# Editing a minibinder against a Salicibibacter DUF1642 domain-containing protein

The surface covered by the binder, on a DUF1642 domain-containing protein from Salicibibacter, combined an aromatic patch of tyrosine and tryptophans, a helix bearing both charged and nonpolar side chains, and a polar loop running into a cluster of charges.

Target sequence: MEIKKPVLTKEQAECLDYWGRWDRIKDEMVLQHLSKKWGSKEDKCLNDLSNKDFITAVYYGYEVEKTPEEAAKQYYDCLSNGQRFSVTKTLNILGIEVGGINKDVGE

Starting binder, 88 residues: MDASEEIKKVKRLAKDNPRAVRKLEDLAEALSEREKKGKTDKEADVLALVSQAAGYIISAKSSDSPESEEKIMEAEFLIDLAILQLEN

Modelled complex:
Amino acid sequence: MEIKKPVLTKEQAECLDYWGRWDRIKDEMVLQHLSKKWGSKEDKCLNDLSNKDFITAVYYGYEVEKTPEEAAKQYYDCLSNGQRFSVTKTLNILGIEVGGINKDVGE
Amino acid sequence: MDASEEIKKVKRLAKDNPRAVRKLEDLAEALSEREKKGKTDKEADVLALVSQAAGYIISAKSSDSPESEEKIMEAEFLIDLAILQLEN
């Protein structure tokens, strides 16, 4: 049986990356979510996750939501050179800049 | 010692743990807002939780990894719980 990984916001993912480092803490964070929820501004974004999605993310893993720009870059990277030229030209005509397509990526 | 003073003491104790400091700042803000409304009924509960969190922070300072990190996380759970006490 395959478990479908939830898609988290970048903020939620940062919280789980912090809390989920240790197996004992994983169990405690699940108890926190199920019974009391999160109170601080730092962790309040976790309250948006259902119990099922939270438990799945903690024990089985998760994926992180992509920005429209990241999704566009991923699509672009799968294209032929001719197709890439068409995408770049269209973005330039519309005045839209996407890092890794028609805008230099900062270091 | 009242809860406000204990929070300040624990913030100094937790200076090397930025997440704990930020959560203690959240707690201080929530306590202050509640006091402005004339509500003091949760101060003892908050004081107890923050004092318990301080115990974990002190113990973490004499612990090796991963116990040190786990103890800081225990303190963070208690601070979150203290904030939730103030939400009624």
């Amino acid at each position: 049986m395959e478990i479908k990984k939830p898609v988290l916001t970048k903020e939620q993912a940062e919280c789980l990356d912090y809390w989920g480092r240790w197996d004992r803490i994983k169990d405690e964070m699940v108890l926190q979510h199920l019974s009391k929820k999160w109170g601080s501004k730092e962790d309040k974004c976790l309250n948006d996750l259902s119990n099922k999605d939270f438990i799945t993310a903690v024990y089985y893993g998760y994926e992180v939501e992509k920005t429209p720009e990241e999704a566009a870059k991923q699509y672009y990277d799968c294209l032929s050179n001719g197709q890439r030229f068409s995408v770049t030209k269209t973005l330039n005509i519309l005045g839209i800049e996407v890092g890794g397509i028609n805008k230099d990526v900062g270091e | 010692m009242d809860a406000s003073e204990e929070i300040k003491k624990v913030k100094r104790l937790a200076k090397d743990n930025p997440r704990a400091v930020r959560k203690l700042e959240d707690l201080a803000e929530a306590l202050s807002e509640r006091e402005k409304k004339g509500k003091t009924d949760k101060e003892a509960d908050v004081l107890a939780l923050v004092s318990q969190a301080a115990g974990y922070i002190i113990s973490a300072k004499s612990s090796d990894s991963p116990e040190s990190e786990e103890k800081i996380m225990e303190a963070e759970f208690l601070i979150d719980l203290a904030i939730l006490q103030l939400e009624n």

At the start, binder helix 4 ran from the target's aromatic patch (Y18, W19, W22), along target I25, E28 and Q32, to the loop around target G39 and S40. Binder helix 2 faced the target's K41, E42 and D43. Every edit below was made in the binder and compared with the running best. Binding was never measured: all structures and outcomes came from computational prediction.

## Round 1: F77L

Predicted affinity rose with F77L. In the middle of helix 4, the phenylalanine had lain against target W19, I25, E28, M29, Q32 and W38. Leucine gave up I25 and M29 but held the rest, including both tryptophans. A smaller, branched side chain may have fitted this space more comfortably, even though it touched less of the target. The edit entered the running best.

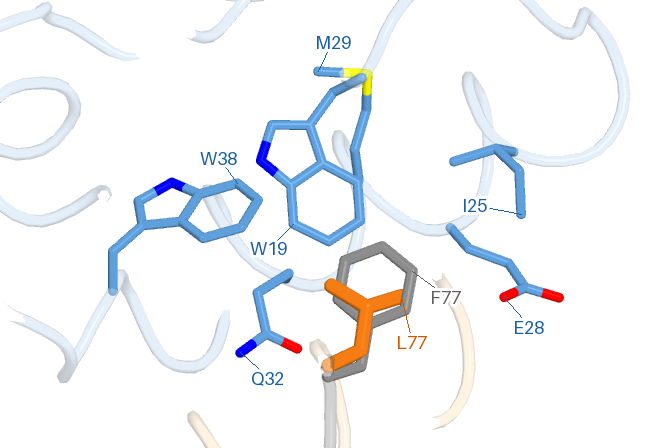
F77L with target W19, I25, E28, M29, Q32 and W38; in the close-ups the old side chain is gray, the new one orange and target residues blue. Throughout, dashed lines are the polar contacts of just the one model drawn; only those that persist from model to model count as bonds in the text.

## Round 2: L81F

L81F was expected to reduce affinity and was dropped. One helical turn beyond position 77, leucine and phenylalanine both rested against target K36. The ring found no new partner for its extra bulk, but the contacts gave no clear reason for the loss.

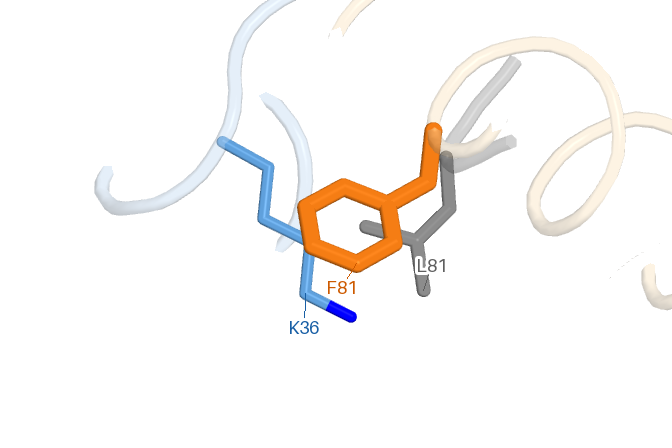
L81F beside target K36.

## Round 3: K23F

With K23F, predicted affinity fell sharply. The helix 2 lysine had touched target S40 and formed a salt bridge with target D43. Phenylalanine kept S40 and reached target W19, while binder D80 gained contacts with target Q32 and G39. These additions apparently could not make up for removing a positive charge beside an acidic residue. K23 stayed.

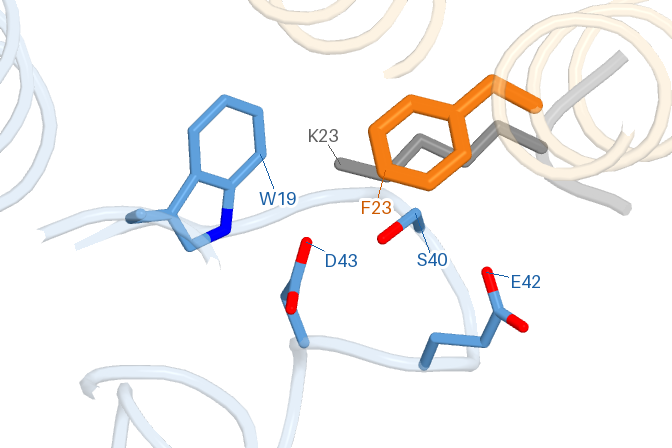
K23F with target W19, S40, E42 and D43.

## Round 4: M73Y

M73Y brought a large fall in predicted affinity and was discarded. The helix 4 methionine had nestled among target Y18, W19, W22 and I25. Tyrosine touched the same residues and added a hydrogen bond to the Y18 backbone, but farther along, binder D80 lost its hydrogen bonds to the backbone of target G39 and S40. A rigid ring in place of a flexible chain may have shifted the helix away from that loop.

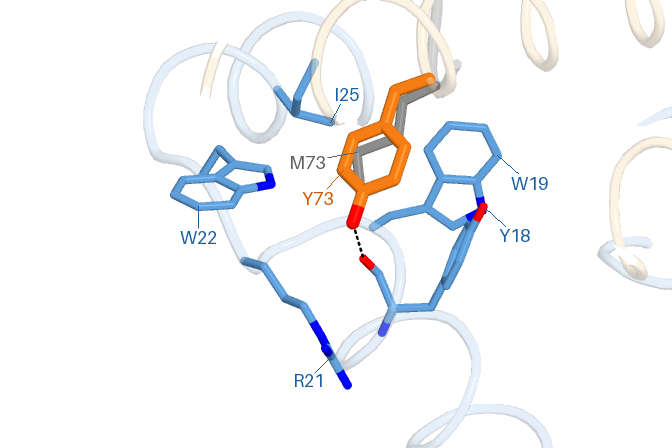
M73Y among target Y18, W19, R21, W22 and I25.

## Round 5: E76M

Predicted affinity fell when E76M was introduced, so it was not kept. The helix 4 glutamate had lain against target Y18 and W19 and hydrogen-bonded to Y18, although it sat near the like charge of target D43. Methionine preserved the packing and removed the charge, and binder K23 now touched target W19. The hydrogen bond disappeared, however, and was probably worth more than those gains.

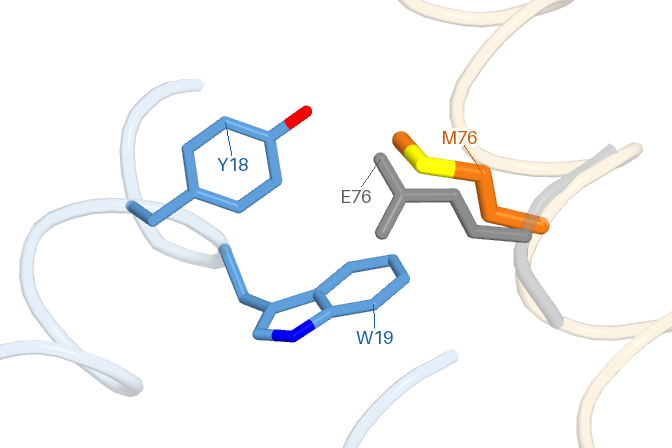
E76M against target Y18 and W19.

## Round 6: E70Q/M73G

The pair E70Q/M73G was expected to reduce affinity greatly and was rejected. The complex could not be modelled with confidence, leaving no new contacts to read. On helix 4, E70 had touched target W22 and I25 and paired with target R24, while M73 had filled the aromatic patch. Glutamine removed a charge, and glycine removed a side chain and tends to destabilize helices. Either edit could have contributed.

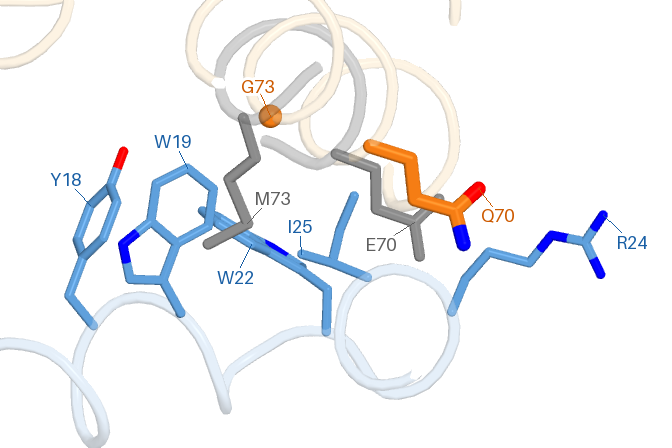
E70Q/M73G with target Y18, W19, W22, R24 and I25.

## Round 7: E70I

E70I was expected to enhance affinity and joined the running best. Isoleucine still lay against target W22 and R24, but lacked the glutamate's salt bridge to R24 and its contact with I25. Binder neighbours took over both roles: E67 paired with target R24, and E74 touched target I25. The likely benefit was a nonpolar side chain against the tryptophan ring, with the arginine still given an acidic partner.

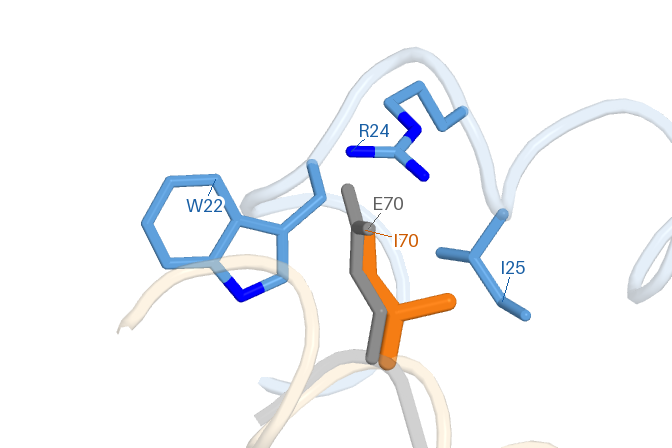
E70I with target W22, R24 and I25.

## Round 8: D80Q

D80Q left predicted affinity about level, and D80 was retained. Like the aspartate, glutamine hydrogen-bonded from helix 4 to the backbone of target G39 and S40 and to the S40 side chain. It also touched target W38 and replaced an unfavorable charge pairing with target D43 by a hydrogen bond, while binder K23 paired with target E42. However, binder L77, L81 and L84 lost contact with target E28, Q32 and W38, respectively. The gains and losses may have cancelled.

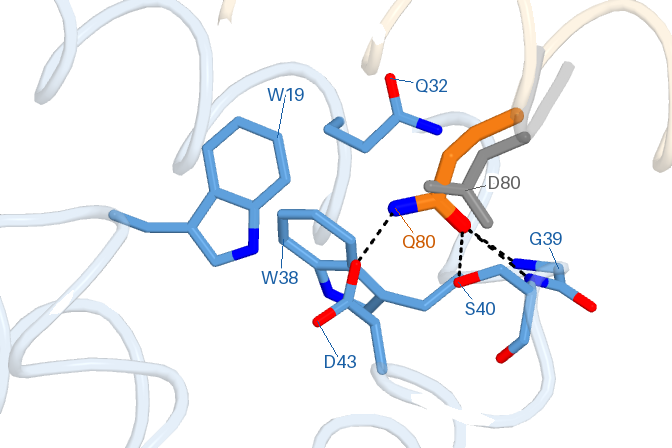
D80Q with target W19, Q32, W38, G39, S40 and D43.

## Round 9: P66E

No appreciable change in predicted affinity followed P66E, which was not carried forward. Near the start of helix 4, glutamate touched target W22 as proline had, and added a salt bridge to target R24. Binder E69 gained polar contacts with target R21 and W22, while binder L81 left target Q32. Exposed salt bridges compete with water, and R24 already had a partner, which may explain why the additions made little difference.

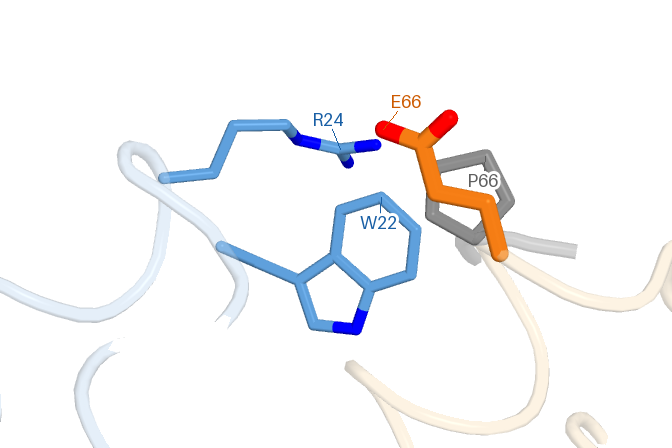
P66E beside target W22 and R24.

## Round 10: R19L/E74H

Predicted affinity fell steeply with R19L/E74H, and neither edit was kept. The prediction gave no reliable arrangement of the two chains. On helix 2, R19 had touched target Y18 and formed salt bridges with target E42 and D43, which leucine could not supply. On helix 4, E74 had touched target I25 near the like charge of target E28. Losing the salt bridges was a plausible cause, but the two edits' effects could not be separated.

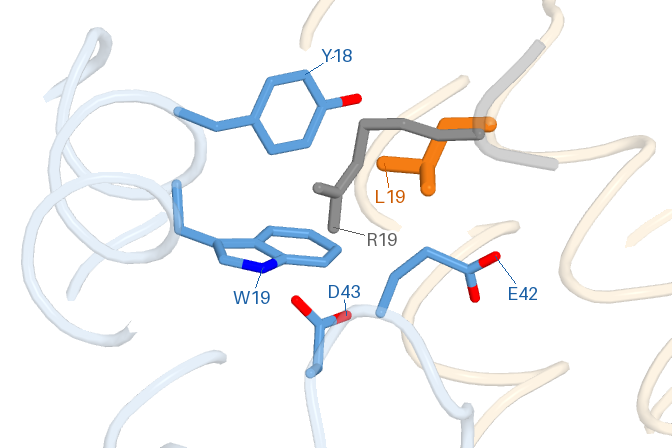
R19L with target Y18, W19, E42 and D43.

## Round 11: E74R/L84V

Together, E74R/L84V raised predicted affinity, and both passed into the running best. Arginine at 74 gave up the contact with target I25 and lay against target E28, turning a likely repulsion into a salt bridge. Toward the end of helix 4, leucine at 84 had touched target K36, W38 and G39, whereas the smaller valine touched only target K37. Binder L81 also lost its packing against target Q32. The charge reversal offered the more obvious chemical explanation, but neither edit was tested alone.

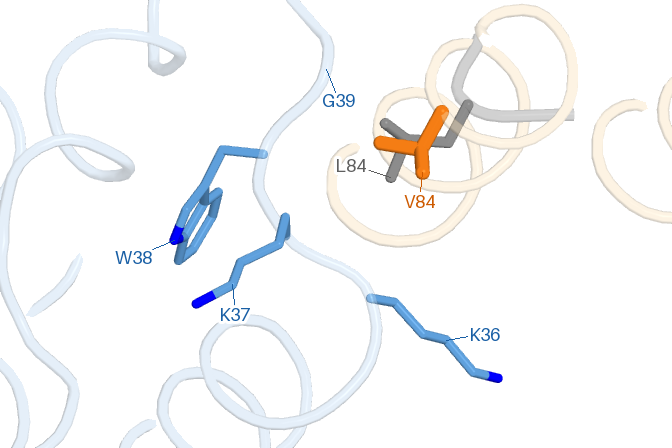
L84V with target K36, K37, W38 and G39.

## Round 12: I72V/L81N

I72V/L81N was expected neither to enhance nor to reduce affinity appreciably, and the running best stood. These helix 4 residues had been peripheral, I72 grazing target Y18 and L81 grazing target Q32. Valine made no consistent contact, while asparagine hydrogen-bonded to Q32 and touched target K36. Binder L77 lost its backbone hydrogen bond to Q32, so one bond may simply have replaced another.

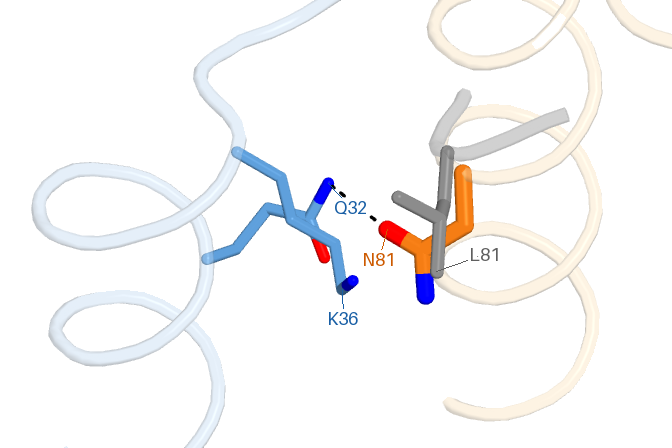
L81N with target Q32 and K36.

## Round 13: K23H

K23H lowered predicted affinity and was set aside. Histidine hydrogen-bonded to target S40 and D43 and touched target E42, but being mostly neutral, it did not reproduce the lysine's salt bridge to D43. Binder D80 also lost its bond to the target G39 backbone, though binder E87 paired with target K44. Both replacements at position 23 had now lost the salt bridge and fared worse, suggesting that the positive charge mattered.

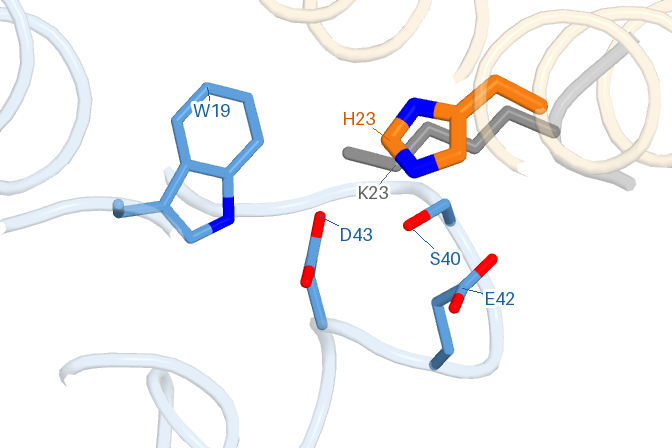
K23H with target W19, S40, E42 and D43.

## Round 14: R19H

The single edit R19H was expected to reduce affinity, so R19 remained. Histidine kept the contact with target Y18 and added target W19, but lost the salt bridges to target E42 and D43. New contacts from binder K23 to target S40 and binder E87 to target K44 evidently did not compensate. In line with round 10, this acidic pair seemed to favor a long, positively charged partner.

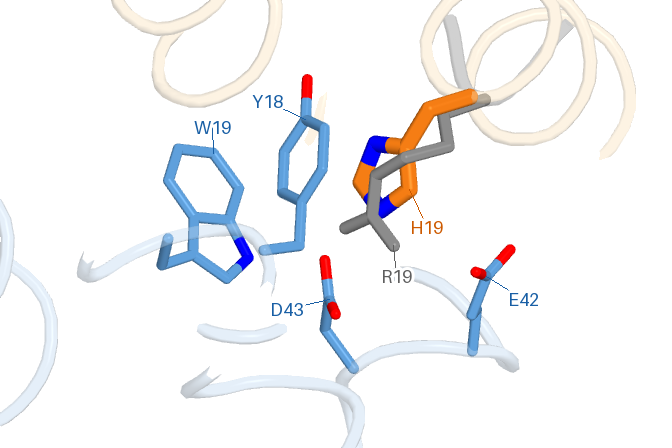
R19H with target Y18, W19, E42 and D43.

## Round 15: L81N

On its own, L81N left predicted affinity essentially unchanged and was not adopted. Asparagine again bonded to target Q32 and touched target K36, and binder L77 again lost its backbone bond to Q32. The resemblance to round 12 implied that I72V had done little. Position 81 appeared to tolerate a small polar side chain better than the bulky ring of round 2.

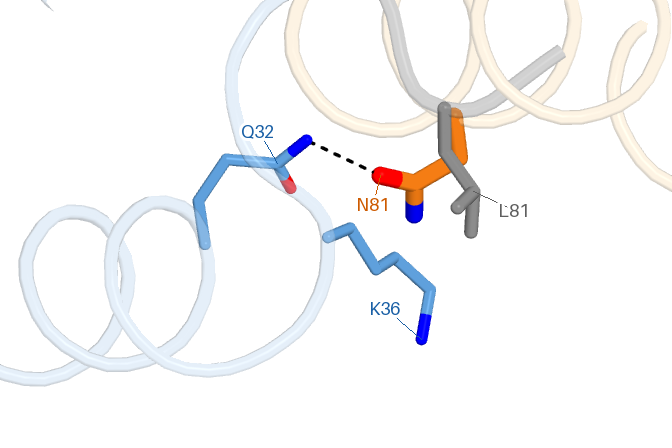
L81N, made alone, with target Q32 and K36.

## Round 16: E76Q

Predicted affinity held steady with E76Q, and the running best kept E76. Glutamine preserved the packing against target Y18 and W19 and the hydrogen bond to Y18, while removing the negative charge near target D43. Binder K23 gained a hydrogen bond to target S40. Methionine had also removed the charge but had fared worse, which pointed to the Y18 hydrogen bond as the useful feature here.

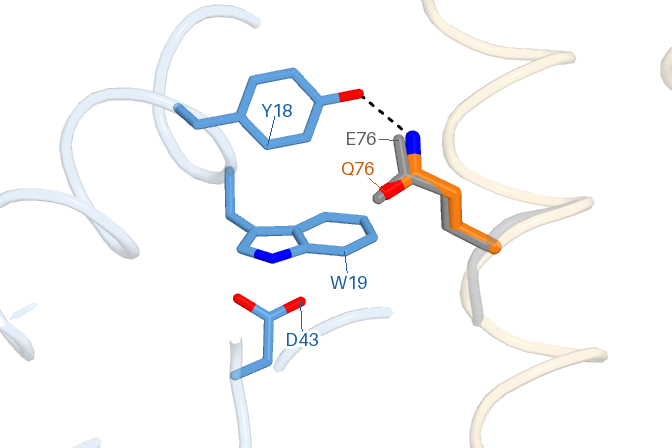
E76Q with target Y18, W19 and D43.

## Round 17: E67D

E67D had little effect on predicted affinity and was not taken up. Near the start of helix 4, the shorter aspartate maintained the glutamate's salt bridge to target R24, and binder E87 gained one with target K44. The long, flexible arginine could presumably reach either acid.

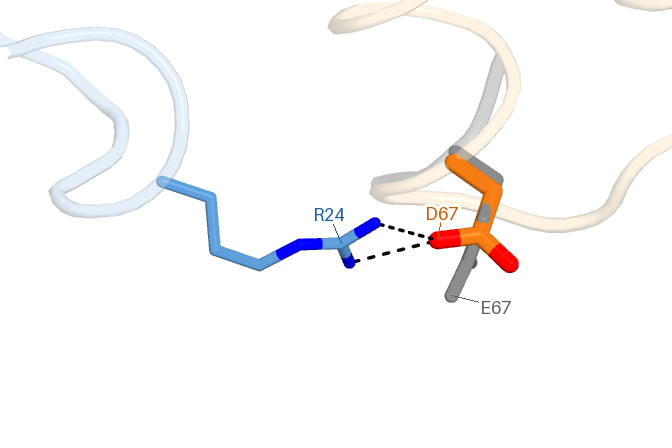
E67D beside target R24.

## The final design

The best design overall emerged in round 11 and carried E70I/E74R/F77L/L84V. Its predicted affinity was far above that of the start, and its interface was modelled with confidence.

Final sequence: MDASEEIKKVKRLAKDNPRAVRKLEDLAEALSEREKKGKTDKEADVLALVSQAAGYIISAKSSDSPESEIKIMRAELLIDLAIVQLEN

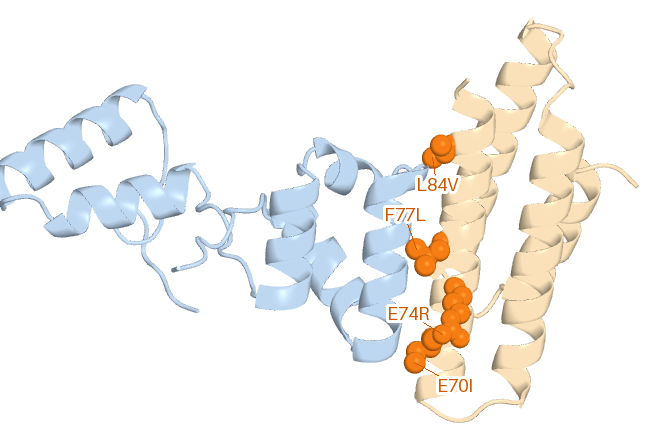
The final complex, with the target in pale blue, the binder in pale orange and side chains that differ from the start as orange spheres.

## What the predictions favored

Along binder helix 4, the predictions favored nonpolar side chains of moderate size against the target's aromatics: isoleucine at 70 beside W22, methionine at 73 among Y18, W19, W22 and I25, and leucine at 77 against W19 and W38. Larger rings at binder positions 73, 77 and 81 all fared worse.

Polar positions were best matched to specific partners. Binder position 76 suited glutamate or glutamine, bonded to target Y18, and position 80 suited aspartate or glutamine, bonded to the target loop at G39 and S40. Either acid at binder position 67 paired with target R24. Binder R74, opposite target E28, and V84, beside target K37, were supported only as a pair.

On helix 2, the predictions favored keeping R19 and K23 positively charged opposite the target's acidic E42 and D43. Binder R22, D26 and E29 also contacted this region but were never varied. The changes to avoid were removing the positive charge at 19 or 23, losing the hydrogen bond to target Y18, and adding aromatic bulk merely to touch more of the target.